Editing a minibinder against a sigma-70 region 4 protein

The target was an RNA polymerase sigma-70 region 4 domain-containing protein from Coriobacteriaceae, possibly just one domain of it.

Target sequence: MTAEEYFEIARDTVRRIERHPYMVQAMLSRETCKAQSYDSIGHGSGSTDARTLTDSRMDMEERFRRERADMLSVVEDARAVCRGVRAANPHHSLWGDALELYYIEDMTIDTLACALYISRSQAYIELQRALEWVDSVGIARAKDGMGQAALF

Starting 94-residue minibinder: EEEEEEEETEEEKERRAKARRVFFRLLRRVIESLRSDRDDEGVGKVSKSDEEEGVEIAKQFIPDPAKAEAHARAVMRAIAAAFRRRRRRRRRRQ

Here is the predicted structure of the unmutated complex.
């Protein structure tokens, strides 16, 4: 997997998380309302439907929690790589920031350039150079800043 | 001669790099605040205290104070605008 592919997956994951909390939050609100409604036992034909809905809610809730945890893990791994890039490259101080703003915070090149006080062309160069460096050392080593505690 | 010119600006370069890193931490905090503000009531604006903090930090890595202020406010505005666009897209899908 190239560094660019890795970070594009992270950015897509960020976009999914932004949409996913709506679904999880909506499902939790609906469960709360339905639980209160179904506590009114005997209000109609709901016993089989209530049990089926409860099973479906539990499956859906567990699936969303697992998906959310997986997505957060992907994003946090990528954020750790950005920290590693910063730690390993003090003379290229913009590399980690560029990666983080563009891929983790899902900003446009124009916003990235503005935030770093550089031209749009330079922002693109910083991104490409940072990705090339991560490719050269590998994602795992970049995440640990070129190594684990051994750098100590 | 490359080494010597780099060495002559090394202290200033390091100080600017540290200030820029502090500014980036502020931007992350602002972004997290904007991201967590998901309600339709979300204003999508940076607080005045965060803007002023950003201006003061930017003065540490941009020599011209007027340019530092303009930069900090422009960055905050650009980031906030990005989140307002995202909220508009989400509303259209609903």
């Amino acid at each position: 997997m190239t560094a660019e592919e890795y970070f594009e997956i992270a950015r897509d994951t960020v976009r999914r998380i932004e949409r996913h909390p709506y679904m999880v939050q909506a499902m939790l609100s609906r469960e709360t309302c339905k639980a209160q409604s179904y506590d009114s036992i005997g209000h109609g034909s709901g016993s089989t439907d209530a049990r089926t809905l409860t099973d479906s809610r539990m499956d859906m809730e567990e699936r969303f929690r697992r998906e959310r945890a997986d997505m957060l893990s992907v994003v946090e791994d990528a954020r750790a790589v950005c920290r590693g890039v910063r730690a390993a490259n003090p003379h290229h101080s913009l590399w980690g920031d560029a990666l983080e703003l563009y891929y983790i915070e899902d900003m446009t090149i124009d916003t990235l350039a503005c935030a770093l006080y550089i031209s749009r062309s330079q922002a693109y160069i910083e991104l490409q150079r940072a990705l090339e460096w991560v490719d050269s050392v590998g994602i795992a080593r970049a995440k640990d800043g070129m190594g684990q505690a051994a750098l100590f | 001669e490359e080494e010597e010119e780099e060495e002559e600006t090394e202290e200033e370069k390091e100080r600017r790099a540290k200030a820029r890193r502090v500014f980036f931490r502020l931007l992350r905090r602002v972004i997290e605040s904007l991201r967590s503000d998901r309600d339709d009531e979300g204003v999508g604006k940076v607080s005045k205290s965060d803007e002023e903090e950003g201006v003061e930090i930017a003065k540490q890595f941009i020599p011209d104070p007027a340019k530092a202020e303009a930069h900090a406010r422009a960055v905050m505005r650009a980031i906030a605008a990005a989140f307002r666009r995202r909220r508009r897209r989400r509303r259209r899908r609903q």

The site ran from target E18, R19 and Y22, across E105, D106 and M107, to C114, A115 and Y117, with D97, E100 and L101 alongside. The binder met it mainly through helices 1 and 3. Every structure and binding effect described here was computed, not measured. Each design was made from the best one so far, called the baseline, and compared with it.

The first edit was R90Y, in binder helix 3, where the arginine had hydrogen-bonded to and rested against target Y22. With R90Y in place, predicted binding rose. The tyrosine lay against target E18, R19 and Y22, suggesting that broader packing outweighed the lost hydrogen bond. This became the baseline.

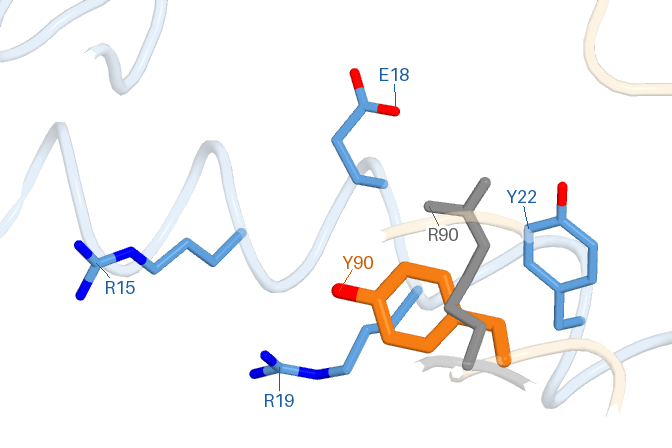
R90Y beside target R15, E18, R19 and Y22, with the old side chain gray, the new one orange and target residues blue. In every panel, a dashed line is a polar contact in that particular model; only those that persist from model to model count as bonds in the text.

Consider A72R, at a helix 3 alanine with no lasting target contact. It worsened predicted binding greatly and was dropped. The arginine made no lasting contact either, so the contacts did not explain the loss.

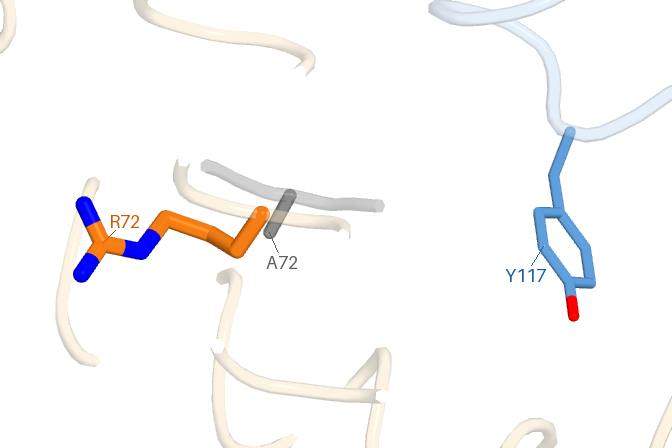
A72R, shown with target Y117.

F61W enlarged a helix 2 residue that had only grazed target Y117. The predicted outcome against the baseline was a wash. Tryptophan packed against Y117, but binder R20 lost its hydrogen bond to the target L116 backbone, perhaps offsetting the gain. The edit was not kept.

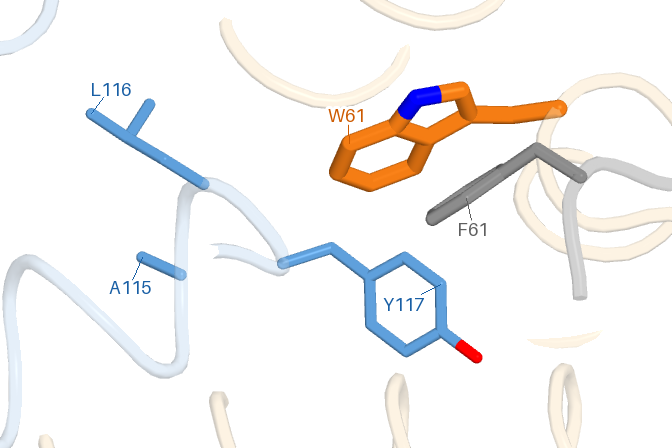
F61W near target A115, L116 and Y117.

A58P replaced a helix 2 alanine that had no persistent contact with the target. One would expect this variant to bind far more weakly than the baseline, and it was discarded. It could not be placed on the target with confidence. Proline lacks a backbone amide hydrogen and may have disrupted the helix.

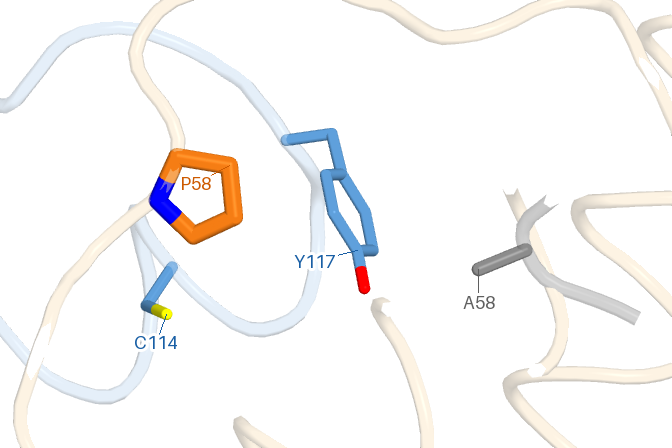
A58P laid onto the earlier design's pose, with target C114 and Y117.

I31W changed a helix 1 isoleucine that rested on target E105. Predicted affinity decreased sharply, and the baseline stood. Tryptophan kept the packing and added a hydrogen bond to E105, but binder R20 lost its bond to target L116, and binder R28 came near the like-charged target R79. The bulky ring may have shifted the helix, at a cost that new polar contacts elsewhere could not repay.

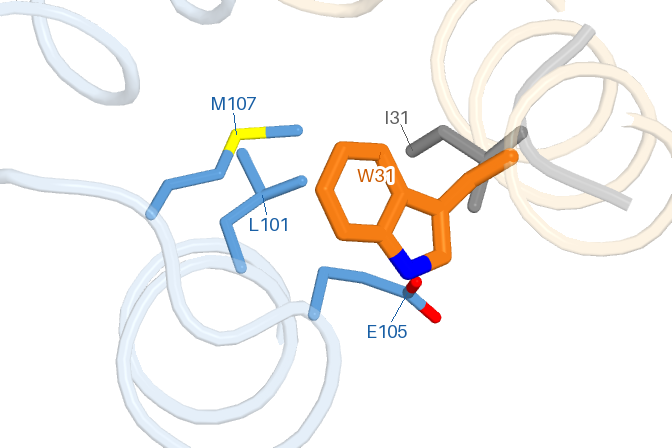
I31W among target L101, E105 and M107.

F83T/R87W altered helix 3, where F83 had leaned on target M107 and R87 had brushed target Y22. With both in place, predicted binding fell, and neither was kept. W87 packed against Y22, while T83 had no steady partner. Uncovering M107 was a plausible cost, though the edits were not tested separately.

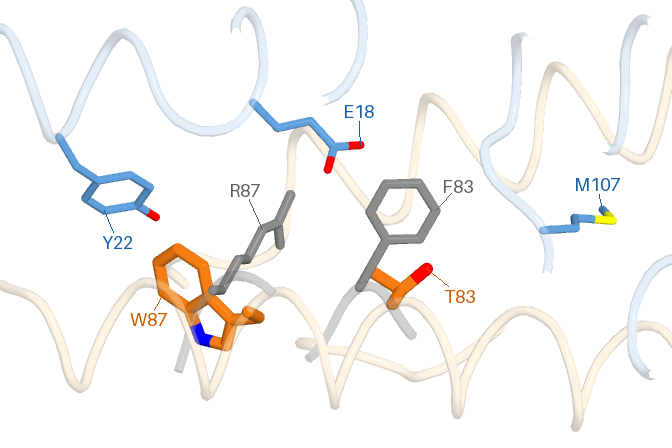
F83T/R87W with target E18, Y22 and M107.

Next came R35H/Y90D. R35, in binder helix 1, had formed salt bridges with target E18 and E105 while lying near target R79, and Y90 had covered target E18, R19 and Y22. The pair worsened predicted binding severely and was dropped. H35 only skimmed E18, and D90 put a negative charge beside that same glutamate. Lost salt bridges, lost packing and repulsion could all have contributed.

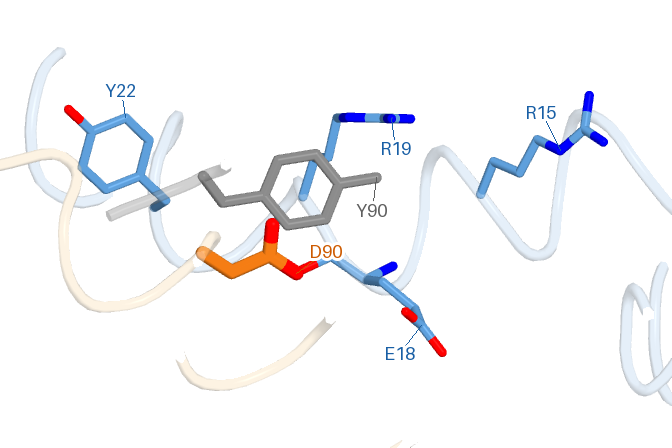
Y90D beside target R15, E18, R19 and Y22.

Y90L alone replaced the tyrosine lying on target E18, R19 and Y22. The computed binding outcome was essentially no change, so tyrosine stayed. Leucine reached the same residues, which suggested that this patch needed nonpolar bulk more than an aromatic ring or a hydroxyl.

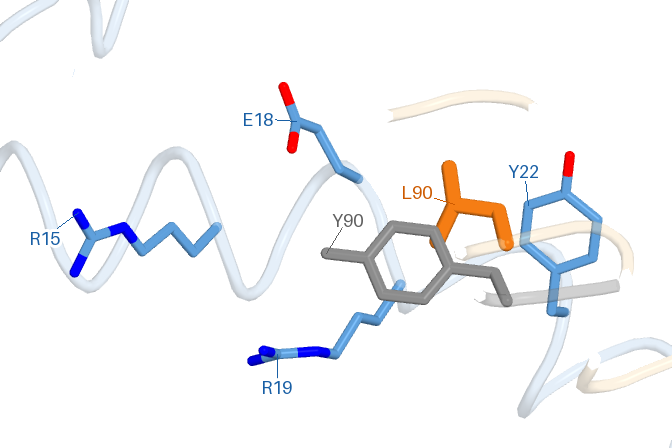
Y90L beside target R15, E18, R19 and Y22.

In A82H/R86K, both on helix 3, the alanine had lacked a steady partner, while binder R86 had held target D106 through packing, a salt bridge and a backbone hydrogen bond. One would expect this variant to bind more tightly, and it became the baseline. H82 hydrogen-bonded to the target E105 backbone and lay against M107, while K86 formed salt bridges with target E18 and D106. Filling an unused position and spanning the acidic pair may both have helped.

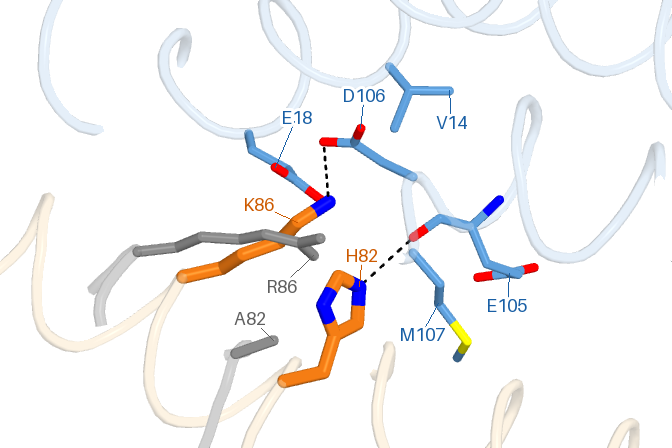
A82H/R86K with target V14, E18, E105, D106 and M107.

H82S/Y90M replaced that histidine, on target E105 and M107, along with the tyrosine on target E18, R19 and Y22. Predicted affinity dropped steeply, and the pair was rejected. Methionine preserved the tyrosine's contacts, but serine held none of the histidine's, and binder K86 no longer packed against E18. This pointed toward position 82 as the larger cost, without isolating it.

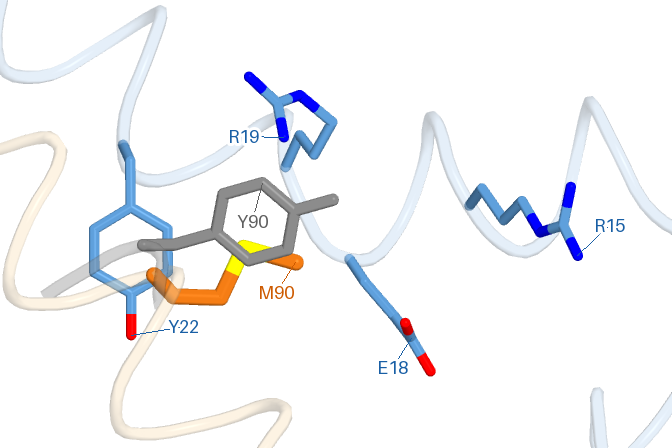
Y90M beside target R15, E18, R19 and Y22.

L27Y/R91W changed a helix 1 leucine seated on target A115 and a loop arginine that just reached target Y22. With these edits in place, predicted binding fell, leaving the baseline unchanged. Neither new ring found a lasting contact, and binder F24 and I31 came away from target L116 and M107, respectively. Tyrosine may have been too large for the leucine's seat.

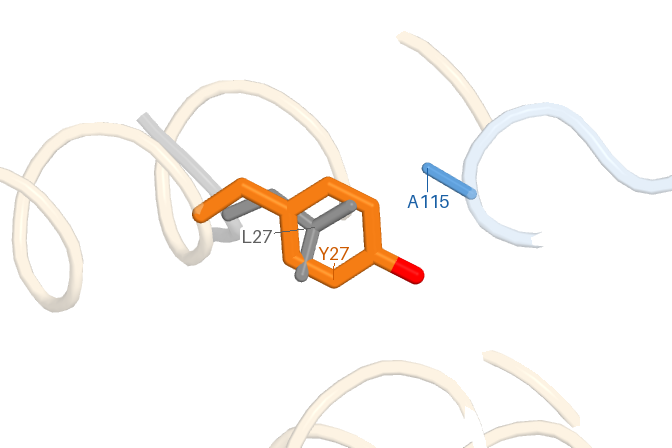
L27Y near target A115.

Consider V75I/F83L, on helix 3, where V75 had sat on target C114 and A115, and F83 by now only brushed target E105 and M107. The pair weakened predicted binding and was set aside. I75 reached target T111 as well, L83 scarcely met target E18, and binder H82 switched its backbone hydrogen bond from target E105 to D106. The extra bulk at 75 may have nudged the helix, but either edit could have been responsible.

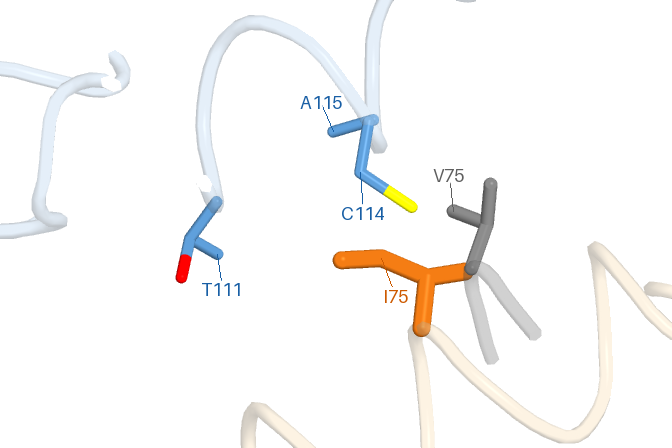
V75I with target T111, C114 and A115.

F61Y/F83W replaced binder F61, now packed against target Y117, and F83, at the fringe of target E105 and M107. The predicted result was a draw, and neither edit was retained. Y61 had no steady contact and W83 only grazed target E18. Binder H82 lost its bond to E105 while binder R35 gained a salt bridge with E18, so the changes may have cancelled.

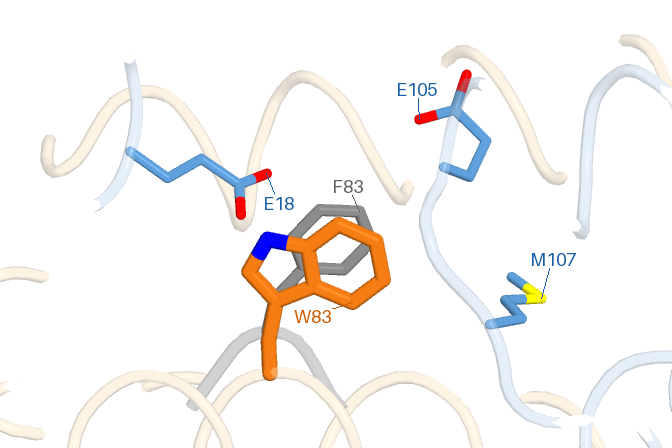
F83W near target E18, E105 and M107.

F61I returned to the same phenylalanine on target Y117. One would expect this variant to bind more tightly than the baseline, which it replaced. Isoleucine kept the contact, binder F23 and A58 joined it around Y117, and binder F24 gained packing with target E100. Since larger rings at 61 had brought no gain, the compact side chain probably let its neighbors close in.

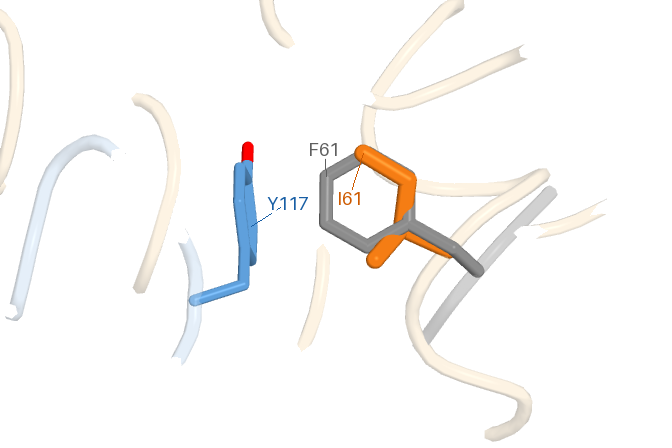
I61 from the F61I edit, with target Y117.

H71R changed a helix 3 histidine that hydrogen-bonded to the target C114 backbone and rested against C114 and Y117. Predicted affinity decreased, so histidine stayed. Arginine kept those contacts and added a bond to the target A113 backbone, while binder R93 approached target R19. That repulsion, or the cost of ordering a flexible side chain, might have explained the loss.

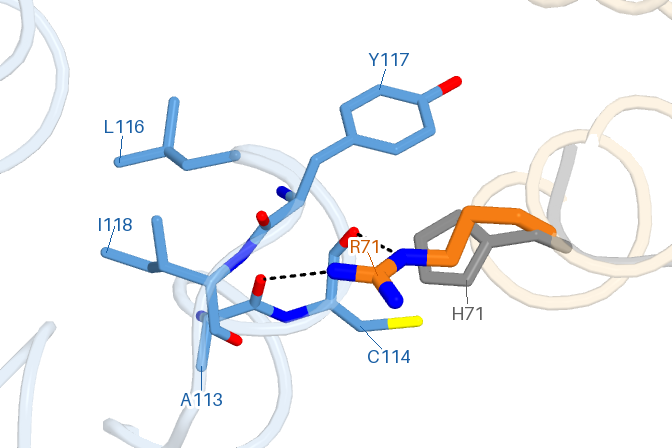
H71R among target A113, C114, L116, Y117 and I118.

F23N/R28M edited helix 1. F23 had lain against target Y117, and R28 had formed a salt bridge with target E100 while sitting close to target R86. With both in place, predicted binding rose, giving a new baseline. N23 still touched Y117 and added a hydrogen bond to the target A115 backbone, while M28 lightly met target E100 and L101. The new bond and the relief of repulsion were both plausible reasons.

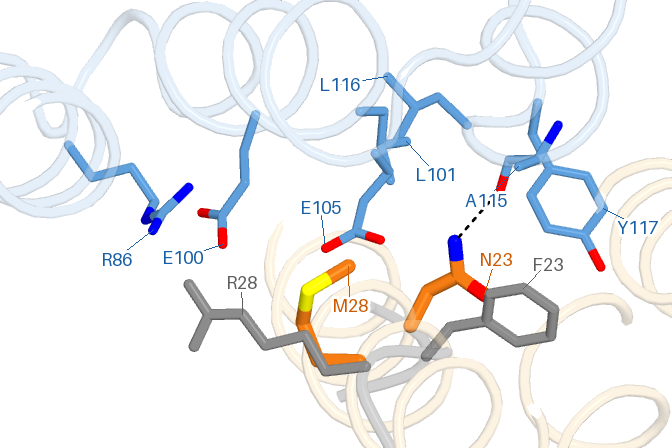
F23N/R28M with target R86, E100, L101, E105, A115, L116 and Y117.

V75A shortened the helix 3 valine that now touched target C114, A115 and Y117. It left predicted binding about level and was not carried forward. Alanine retained only Y117, but binder I79 moved onto A115, perhaps compensating.

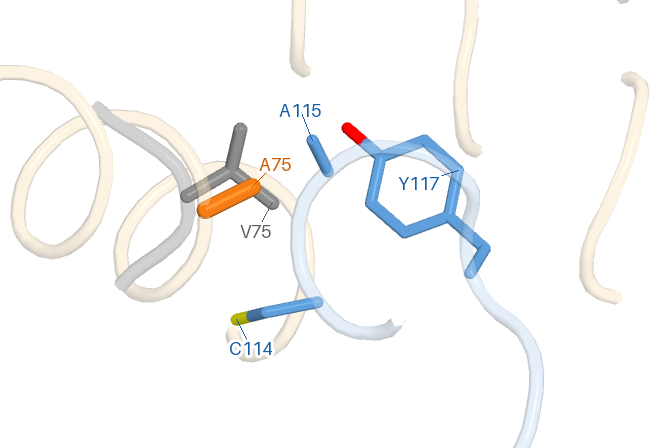
V75A with target C114, A115 and Y117.

The best design overall carried F23N/R28M/F61I/A82H/R86K/R90Y. It was predicted to bind far better than the start, with a confidently modelled interface.

Final sequence: EEEEEEEETEEEKERRAKARRVNFRLLMRVIESLRSDRDDEGVGKVSKSDEEEGVEIAKQIIPDPAKAEAHARAVMRAIAAHFRRKRRRYRRRQ

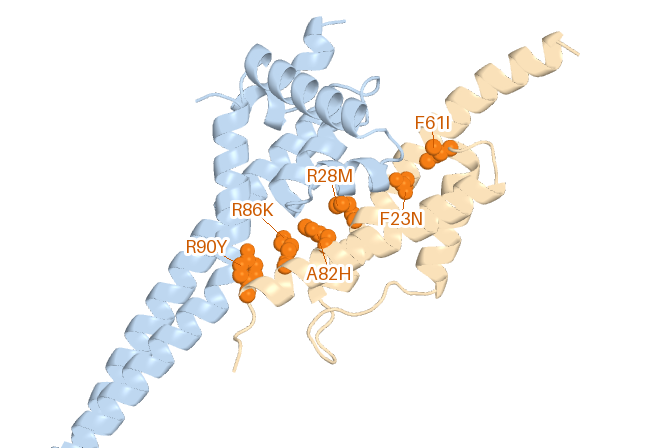
The final complex, with the target pale blue, the binder pale orange and side chains that differ from the start as orange spheres.

The predictions favored a close fit around target Y117, supplied by binder N23, A58, I61, I62, H71 and V75, with backbone hydrogen bonds to this stretch from R20, N23 and H71. Isoleucine did better than aromatics at 61, histidine did better than arginine at 71, and valine or alanine served at 75. On helix 1, nonpolar F24, L27 and I31 covered target L101, A115 and M107, and a neutral residue at 28 was favored in combination with N23.

At the acidic patch formed by target E18, E105 and D106, the predictions favored positive side chains at binder 35 and 86, with H82 reaching the E105 backbone and joining I79 on M107. Binder 90 did best with tyrosine or leucine across target E18, R19 and Y22. They disfavored proline at 58, arginine at 72 and tryptophan at 31 and, less certainly because the edits came in pairs, tyrosine at 27, a small residue at 82 and a negative charge at 90.